# Designing an antibody against an XRE family regulator

A tyrosine projects from one helix of the target, a bacterial transcriptional regulator of the XRE family, offering a broad aromatic ring in a site rich in arginines. The binder is an antibody Fv. Every structure here is modelled, and every gain, loss or tie is a computed estimate rather than a measurement.

Target sequence: MKKQVEMCLGDQIRSERYRKNLSQLSLSQQCGLHRSYIGLIERGEKNITVINCMKVANALGISLSELIARVESSLISRDCLAEVS

Starting design: VH: DVQLQESGPSLVKPSQTLSLTCSVTGDSITNFRLSWIRKFPGNRLEYMGFVDSNGITFYNPSLKSRISITRDTSKNQYYLDLNSVTTEDTATYYCANSRGAYWGQGTLVTVSA VL: DIVLTQSPATLSVTPGNSVSLSCRASQSIDKDLHWYQQKSHESPRLLIKYASRRLSGIPSRFSGSGSGTDFTLSINSVETEDFGMYFCQQDASPPPTFGGGTKLEIK

Structure prediction before any mutation:
């Protein structure tokens, strides 16, 4: 559960960052977080706080609720298709 | 088992649209992100774009408005359209899940008059 | 675009020996570097994700290291099945990009 959520959240952040054509550095600058922290989040290596998740969502121009909705809808696909095997 | 298979014409004339299908078996396409990647003669790989499980798309800026990636969840298929092709678009085209674990076998498309 | 430079272009090795393959990025990509293997007439196969995470089913003789701009794929005691092309790929900055590859061949 925890690892799957972190991986799916990271994947959704990366997807929206790509849609906005932003580097990890540019996103980190827009949300006031360190670039290495953005890297950790996107790789699924960090259990992000709600406040920091909101900062990231705002920098991406989407609400936190929309970001979380996307995470929830994608959770099964990450589990089924993860490099877990 | 998830399996991916590319299909489409092997020969396309310059200025036409290259259209490919990626057929997925073993899982619903609503469950994963799909990327299109091509390999040019000489072993150079280029990432073309993706569509994710939520329908969000990304396109490589080098392909700009020439590329479209779509899907049909009822047919469990993804589609690649590349407009206005030239001989420089000759390549082997792969569909792959965005995490890189599953790739199709690839299909060679030659652009030639 | 971020350029990934792989060296050497070709590595000739006798089975049983160990090798290291280099991938250098034109700017920092943190740990967002992935390694693929492609054997003749096959599709690419993901070996290592995020610089050092070996995928399930990949032999333990494969390992990855590095962060920032300098990355290494190591193969301890090369086996005959390991010969082929190796590519690095980054996805820290759009668009994702690939290195030019290293060919691992029998000496």
């Amino acid at each position: 559960m925890k690892k799957q959520v972190e991986m799916c959240l990271g994947d959704q952040i990366r997807s929206e960052r790509y849609r906005k054509n932003l580097s990890q550095l540019s996103l980190s600058q827009q949300c006031g977080l360190h670039r290495s922290y953005i890297g950790l989040i996107e790789r699924g290596e960090k259990n992000i706080t709600v406040i920091n998740c909101m900062k990231v969502a705002n920098a991406l121009g989407i609400s936190l609720s929309e970001l979380i909705a996307r995470v929830e809808s994608s959770l099964i696909s990450r589990d089924c298709l993860a490099e877990v095997s | 088992d998830v399996q991916l298979q590319e299909s489409g014409p092997s020969l396309v004339k310059p200025s036409q649209t290259l259209s490919l299908t990626c057929s997925v078996t073993g899982d619903s396409i609503t469950n994963f992100r799909l990327s299109w990647i091509r390999k040019f003669p000489g072993n150079r790989l280029e990432y073309m774009g993706f569509v994710d499980s939520n329908g969000i798309t990304f396109y490589n800026p080098s392909l700009k408005s020439r590329i479209s990636i779509t899907r049909d969840t009822s047919k469990n298929q993804y589609y690649l359209d590349l407009n206005s092709v030239t001989t420089e678009d000759t390549a082997t085209y792969y569909c792959a899940n965005s995490r890189g674990a599953y790739w199709g076998q690839g299909t060679l498309v030659t652009v030639s008059a | 675009d971020i350029v990934l430079t792989q060296s050497p272009a070709t590595l000739s090795v006798t089975p049983g020996n160990s090798v290291s393959l280099s991938c250098r990025a034109s700017q920092s990509i943190d740990k967002d570097l992935h390694w693929y293997q492609q054997k003749s007439h096959e599709s690419p196969r993901l070996l290592i994700k995020y610089a050092s995470r070996r995928l399930s089913g990949i032999p333990s003789r494969f390992s990855g290291s590095g962060s920032g701009t300098d990355f290494t794929l190591s193969i301890n005691s090369v086996e005959t099945e390991d010969f082929g092309m190796y590519f690095c790929q980054q996805d820290a900055s759009p668009p994702p990009t690939f290195g030019g590859g290293t060919k691992l061949e029998i000496k």

H: and L: mark the binder's heavy and light chains, and residues without a prefix belong to the target. Numbering is sequential along each chain. Each variant is compared with the running best, initially the starting design.

## H:N54Y and L:S56T

With H:N54Y and L:S56T, the complex is predicted to hold about as well as before. In CDR-H2, H:Asn54 hydrogen bonds to Gln12, Ser73 and the backbone of Arg70. Tyrosine keeps only the backbone bond and rests against Ser73, while threonine in CDR-L2 adds a bond to the backbone of Ser85. Gains and losses may cancel, and neither change is kept.

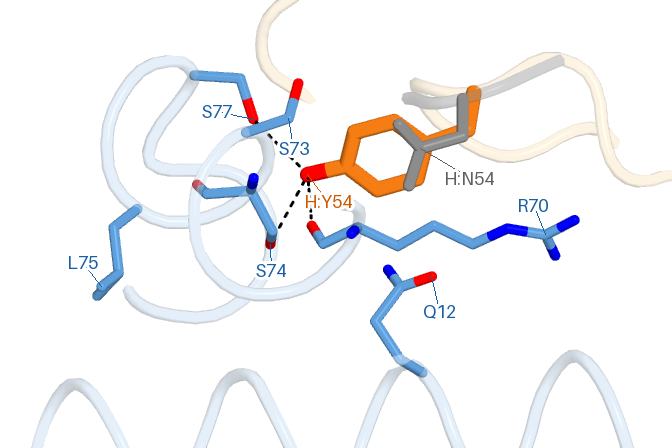
H:N54Y near Gln12, Arg70 and Ser73, with the old side chain gray, the new one orange and target residues blue. These views use one predicted model apiece and draw its polar contacts as dashes; a bond that most other predictions lack is treated as absent in the text.

## H:N31F and L:P94M

Swapped into the running best, H:N31F and L:P94M impair predicted binding. Phenylalanine extends the CDR-H1 contact from Ser77 to Ser73 and Ile76, but H:Asn54 loses its hydrogen bonds. In CDR-L3, L:Pro94 nestles against Tyr18, Asn21 and Leu22, whereas methionine retains only Tyr18. Either loss could be responsible, and the pair is dropped.

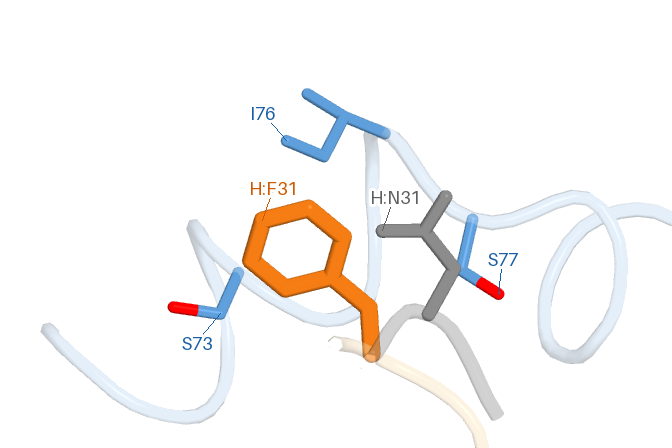
H:N31F beside Ser73, Ile76 and Ser77, with the old binder laid onto the new pose.

## H:R33S and L:D32E

For the H:R33S and L:D32E variant, the modelled interface binds better. Serine in CDR-H1 gives up arginine's salt bridge to Asp11 and hydrogen bond to Ser15, but bonds to Asp79. H:Asp52 takes over Ser15, and H:Asn31 pairs backbone to backbone with Arg78.

In CDR-L1, the longer glutamate keeps the salt bridges to Arg14 and Arg43 and no longer sits close to the like charge of Glu42. Either rearrangement could help, and both changes enter the running best.

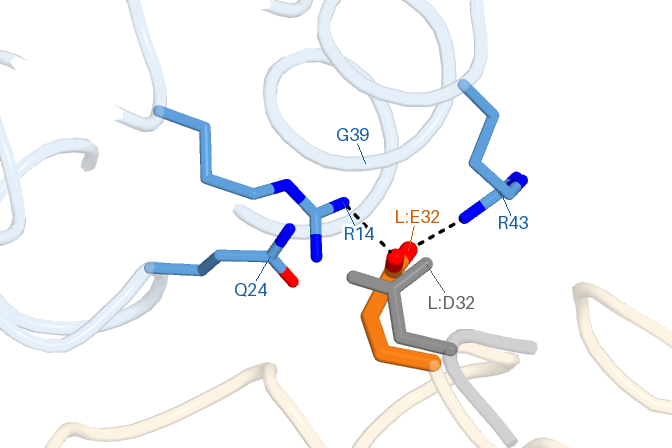
L:D32E among Arg14, Gln24 and Arg43.

## L:A92S and L:P94Q

Here L:A92S and L:P94Q, both in CDR-L3, are examined. Predicted binding is greatly diminished. Serine preserves alanine's backbone bonds with Arg17 and Gln24. Glutamine, however, loses proline's contact with Leu22, and the H:Asn54 bond to Gln12 also disappears. A flexible polar side chain may fit this spot less well than a compact ring that stiffens the loop. The pair is discarded.

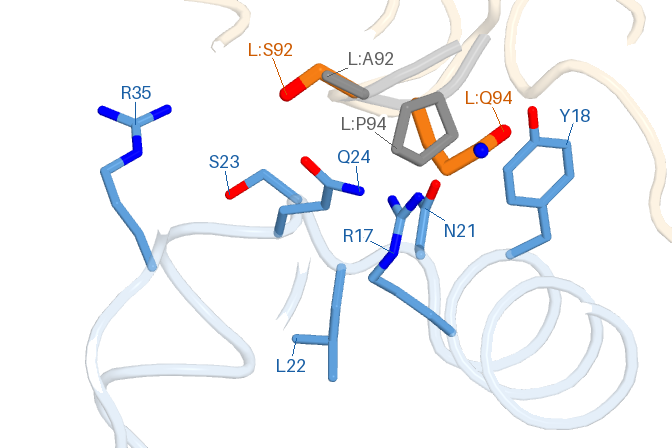
L:P94Q and L:A92S with Arg17, Tyr18, Asn21, Leu22 and Gln24.

## H:R99K and L:I29V

Owing to H:R99K and L:I29V, the complex is predicted to strengthen. In CDR-H3, H:Arg99 forms salt bridges with Asp11 and Glu83 and also contacts Asp79, while lysine holds only Asp11. In CDR-L1, isoleucine just grazes Arg35 and valine makes no lasting contact. The interface loses interactions, so the contacts do not explain the gain. Both changes are carried forward.

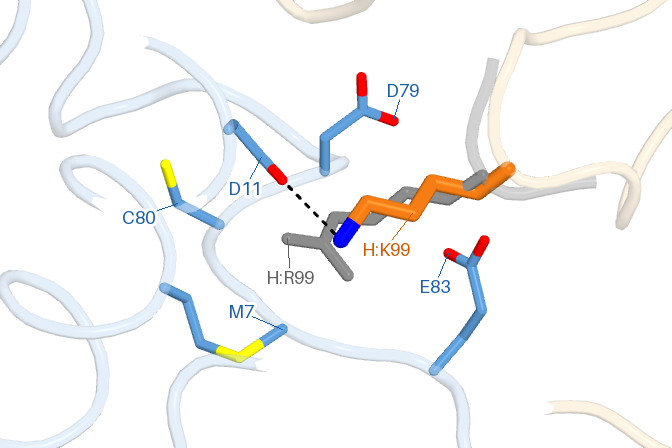
H:R99K near Asp11, Asp79 and Glu83.

## H:I56T and L:S56D

Introduced into the running best, H:I56T and L:S56D hardly alter predicted binding. H:Ile56 in CDR-H2 lies against both Arg19 and Arg70, whose long stems offer nonpolar surface. The smaller threonine reaches only Arg19. The light-chain aspartate exchanges a faint touch on Ser85 for contact with Val84. Both positions appear to have some latitude, and the running best stands.

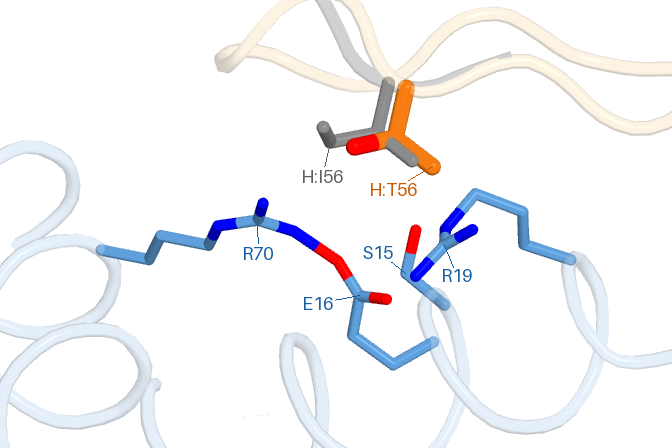
H:I56T near Arg19 and Arg70.

## H:S33K and L:R54G

For the H:S33K and L:R54G variant, the interface is expected to bind much as before. Lysine keeps the backbone bond to Asp79 and reaches Asp11 and Ser15, but H:Lys99 loses its own bridge to Asp11. The acid seems simply to switch partners. Position L:54 in CDR-L2 has no firm contact as arginine and only brushes Val84 as glycine. Neither change is retained.

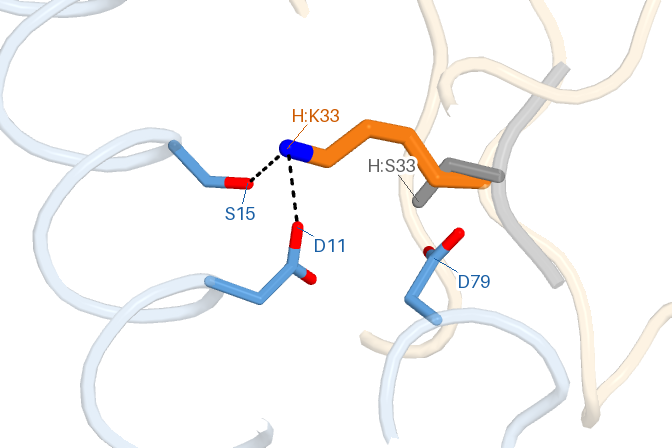
H:S33K with Asp11, Ser15 and Asp79.

## H:D52Y and L:P94D

The changes examined here are H:D52Y and L:P94D, and predicted binding falls steeply. The model cannot place this binder reliably, so its new contacts are unknown. A bulky ring replaces the CDR-H2 aspartate that bonds to Ser15, and a charge replaces the proline beside Tyr18 and Leu22. Either could disrupt the fit, and both are set aside.

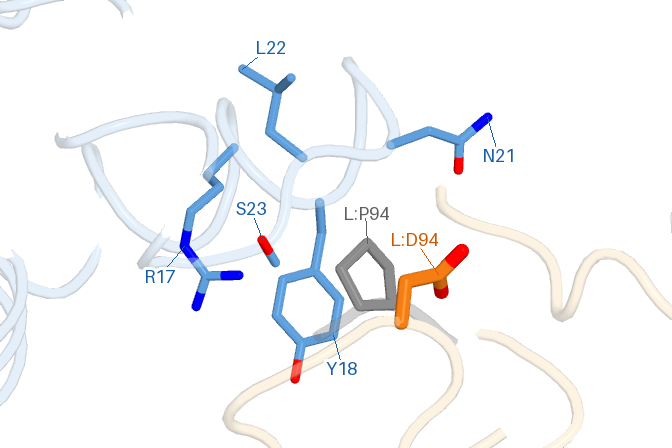
L:P94D with Tyr18, Asn21 and Leu22.

## L:K31L and L:A92S

Owing to L:K31L and L:A92S, the modelled complex strengthens. In CDR-L1, lysine only skims Arg43, whereas leucine settles against it, although the salt bridge from L:Asp30 to Arg43 is lost. Replacing a positive charge beside an arginine with nonpolar surface plausibly helps.

L:Ser92 again preserves the backbone bonds with Arg17 and Gln24. Its presence in an improved design points to L:P94Q as the likelier cause of the earlier drop. L:K31L and L:A92S both join the running best.

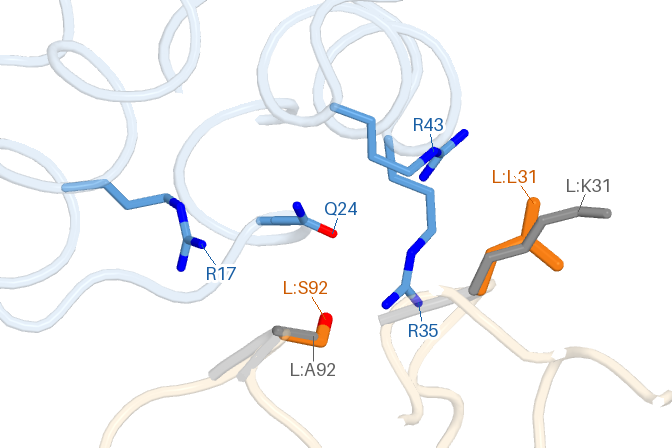
L:A92S and L:K31L with Arg17, Gln24 and Arg43.

## L:E32D and L:D91N

Swapped into the running best, L:E32D and L:D91N weaken predicted binding. L:Glu32 currently lies against Gln24 and forms a salt bridge with Arg43. Aspartate bridges both Arg14 and Arg43, but brings back the close approach to Glu42. In CDR-L3, asparagine keeps the backbone bonds to Arg14 and Tyr18 while losing the salt bridge to Arg14.

Repulsion from Glu42 would fit both this result and the earlier gain with glutamate, though neither variant isolates it. The pair is dropped.

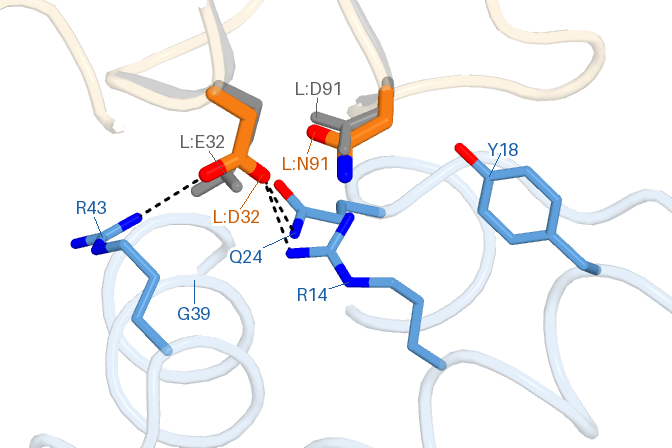
L:E32D and L:D91N around Arg14, Tyr18, Gln24 and Arg43.

## L:S93I and L:P96L

For the L:S93I and L:P96L variant, the computed interface binds worse. These CDR-L3 positions keep their partners, Ser23 and Tyr18 respectively. Across the interface, H:Asp52 loses its bond to Ser15 and H:Lys99 loses one to the backbone of Asp79, while other bonds form. The bulkier side chains may shift how the antibody sits, but local contacts give no clear reason. Neither is kept.

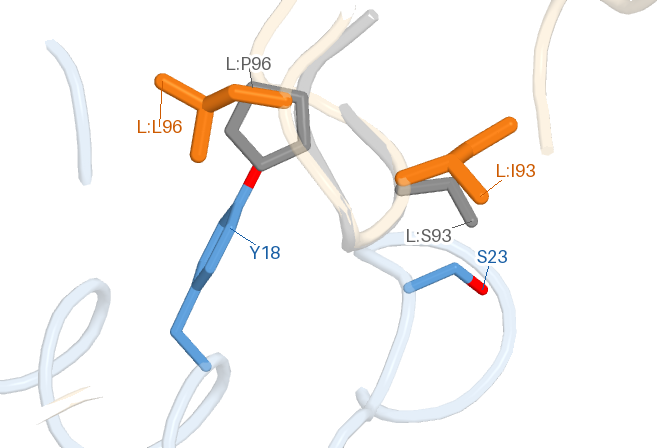
L:S93I and L:P96L beside Ser23 and Tyr18.

## H:S53T and H:A101V

Here H:S53T and H:A101V are examined, and predicted binding is essentially unaffected. Serine and threonine in CDR-H2 both only graze Gln12, Ser74 and Ser77, with threonine also brushing Asp79. Valine in CDR-H3 just reaches Glu83, where alanine has no stable contact. The added methyl groups probably bury too little surface to matter, and the running best is unchanged.

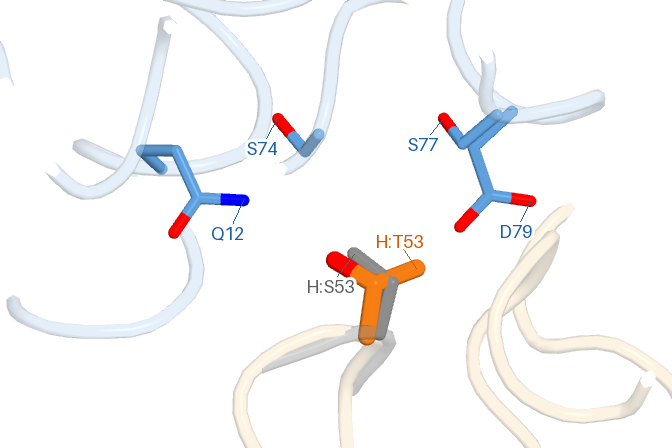
H:S53T near Gln12, Ser74, Ser77 and Asp79.

## H:F50V and L:D91R

With H:F50V and L:D91R, the complex is predicted to stay about as stable. Valine in CDR-H2 loses phenylalanine's contacts with Ser15 and Tyr18. Arginine at L:91 loses both interactions with Arg14 and retains only the backbone bond to Tyr18. The contacts do not explain this tolerance, but it cautions against blaming the earlier L:D91N result on the missing salt bridge. Neither change is adopted.

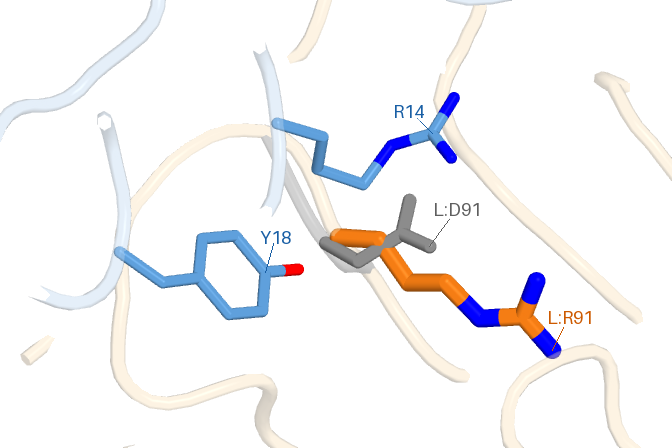
L:D91R beside Arg14 and Tyr18.

## H:I56V and H:A101V

Placed in the running best, H:I56V and H:A101V make little difference to predicted binding. Like threonine before it, valine at H:56 keeps Arg19 and lets go of Arg70, suggesting that this second contact is dispensable. H:Val101 finds no consistent partner. The running best stays.

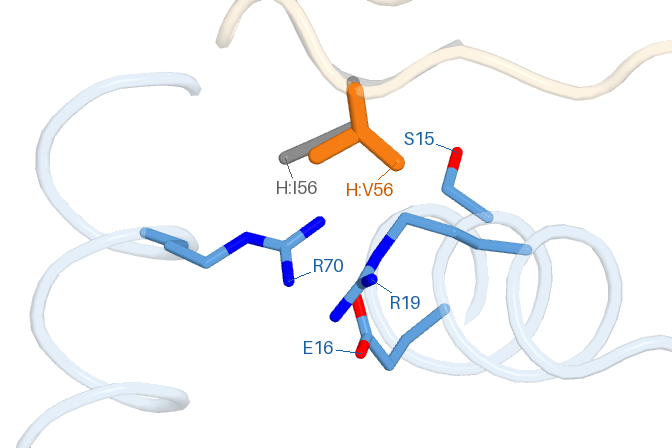
H:I56V near Arg19 and Arg70.

## H:I56S and L:S92L

For the H:I56S and L:S92L variant, the interface is predicted to bind far worse. Serine at H:56 also retains only Arg19. Leucine at L:92 keeps the bond to Arg17 but presses against Gln24 in place of the backbone pairing. H:Asn54 loses its bonds to Gln12 and Arg70, and H:Asn31 loses its pairing with Arg78.

Since H:56 has tolerated smaller residues, crowding at L:92 is the stronger suspect, although serine may also be too small a replacement for H:Ile56. Both changes are discarded.

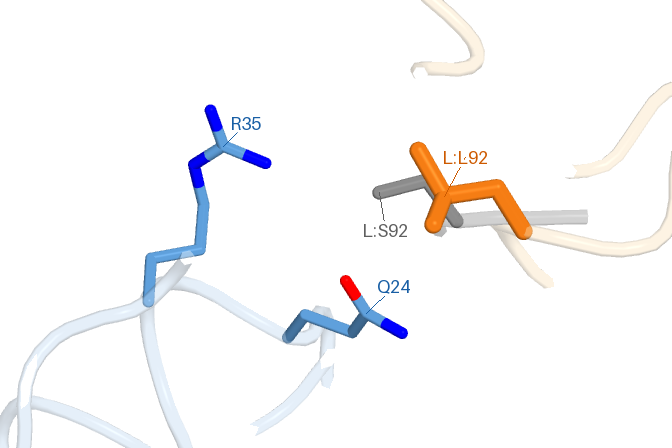
L:S92L next to Gln24 and Arg35.

## H:S33R and L:P94V

Here H:S33R and L:P94V are examined. Predicted binding is diminished. Arginine regains Asp11 and Ser15 while keeping the backbone bond to Asp79, much as lysine did without apparent cost. Valine touches Tyr18 and Asn21 but loses proline's contacts with Leu22 and Ser23, and L:Ser93 also leaves Ser23. Loss of the proline is the likelier cause, though arginine may contribute. Neither change is kept.

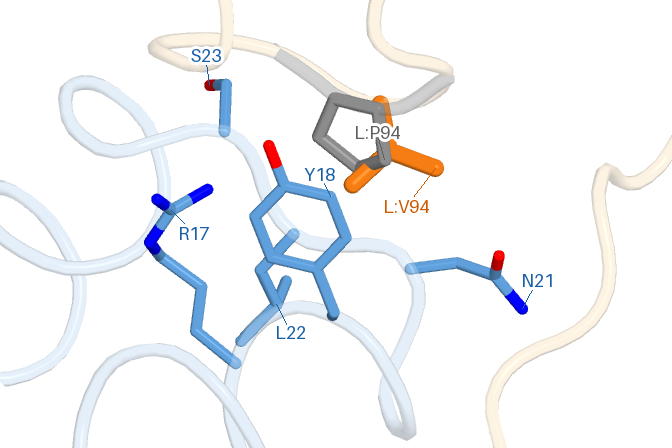
L:P94V with Tyr18, Asn21, Leu22 and Ser23.

## What this target wants from a binder

The best design is the L:K31L and L:A92S variant, which also carries H:R33S, H:R99K, L:I29V and L:D32E. Its predicted binding is far better than that of the starting design, and its interface is modelled with confidence.

Final design: VH: DVQLQESGPSLVKPSQTLSLTCSVTGDSITNFSLSWIRKFPGNRLEYMGFVDSNGITFYNPSLKSRISITRDTSKNQYYLDLNSVTTEDTATYYCANSKGAYWGQGTLVTVSA VL: DIVLTQSPATLSVTPGNSVSLSCRASQSVDLELHWYQQKSHESPRLLIKYASRRLSGIPSRFSGSGSGTDFTLSINSVETEDFGMYFCQQDSSPPPTFGGGTKLEIK

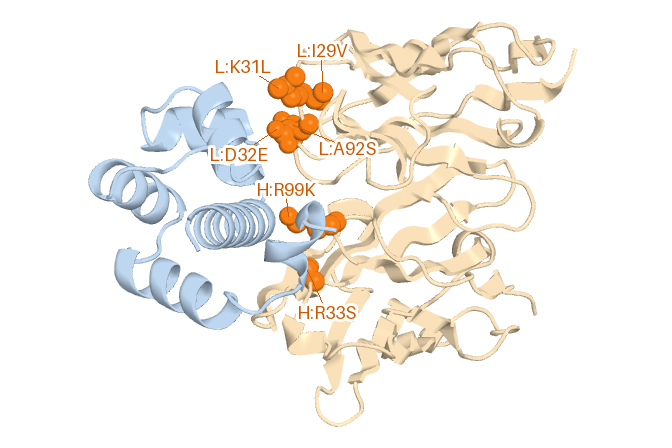
The final complex, with the target pale blue, the binder pale orange and side chains that differ from the start as orange spheres.

Around Tyr18, the predictions favor a compact CDR-L3. L:Pro94 covers the tyrosine and the loop from Asn21 to Ser23, and every variant replacing it fares worse, though always alongside a second change. L:Pro96, H:Phe58 and the apparently replaceable H:Phe50 complete the surroundings of the ring. A small residue at L:92 preserves the backbone pairing with Gln24.

At Arg43, the favored combination is glutamate at L:32 for charge, with leucine at L:31 and L:Tyr50 for packing. In the heavy chain, the preferred design has lysine at H:99 facing Asp11, and small polar residues at H:31, H:33, H:52 and H:54 bonding to Ser77 through Asp79, Ser15 and Gln12. Modest changes at H:53, H:56 and H:101 seem to matter little.

The predictions argue against replacing L:Pro94 and, less directly, against adding bulk at L:92, L:93, L:96 or H:52, or shortening L:Glu32 to an aspartate that lies close to Glu42.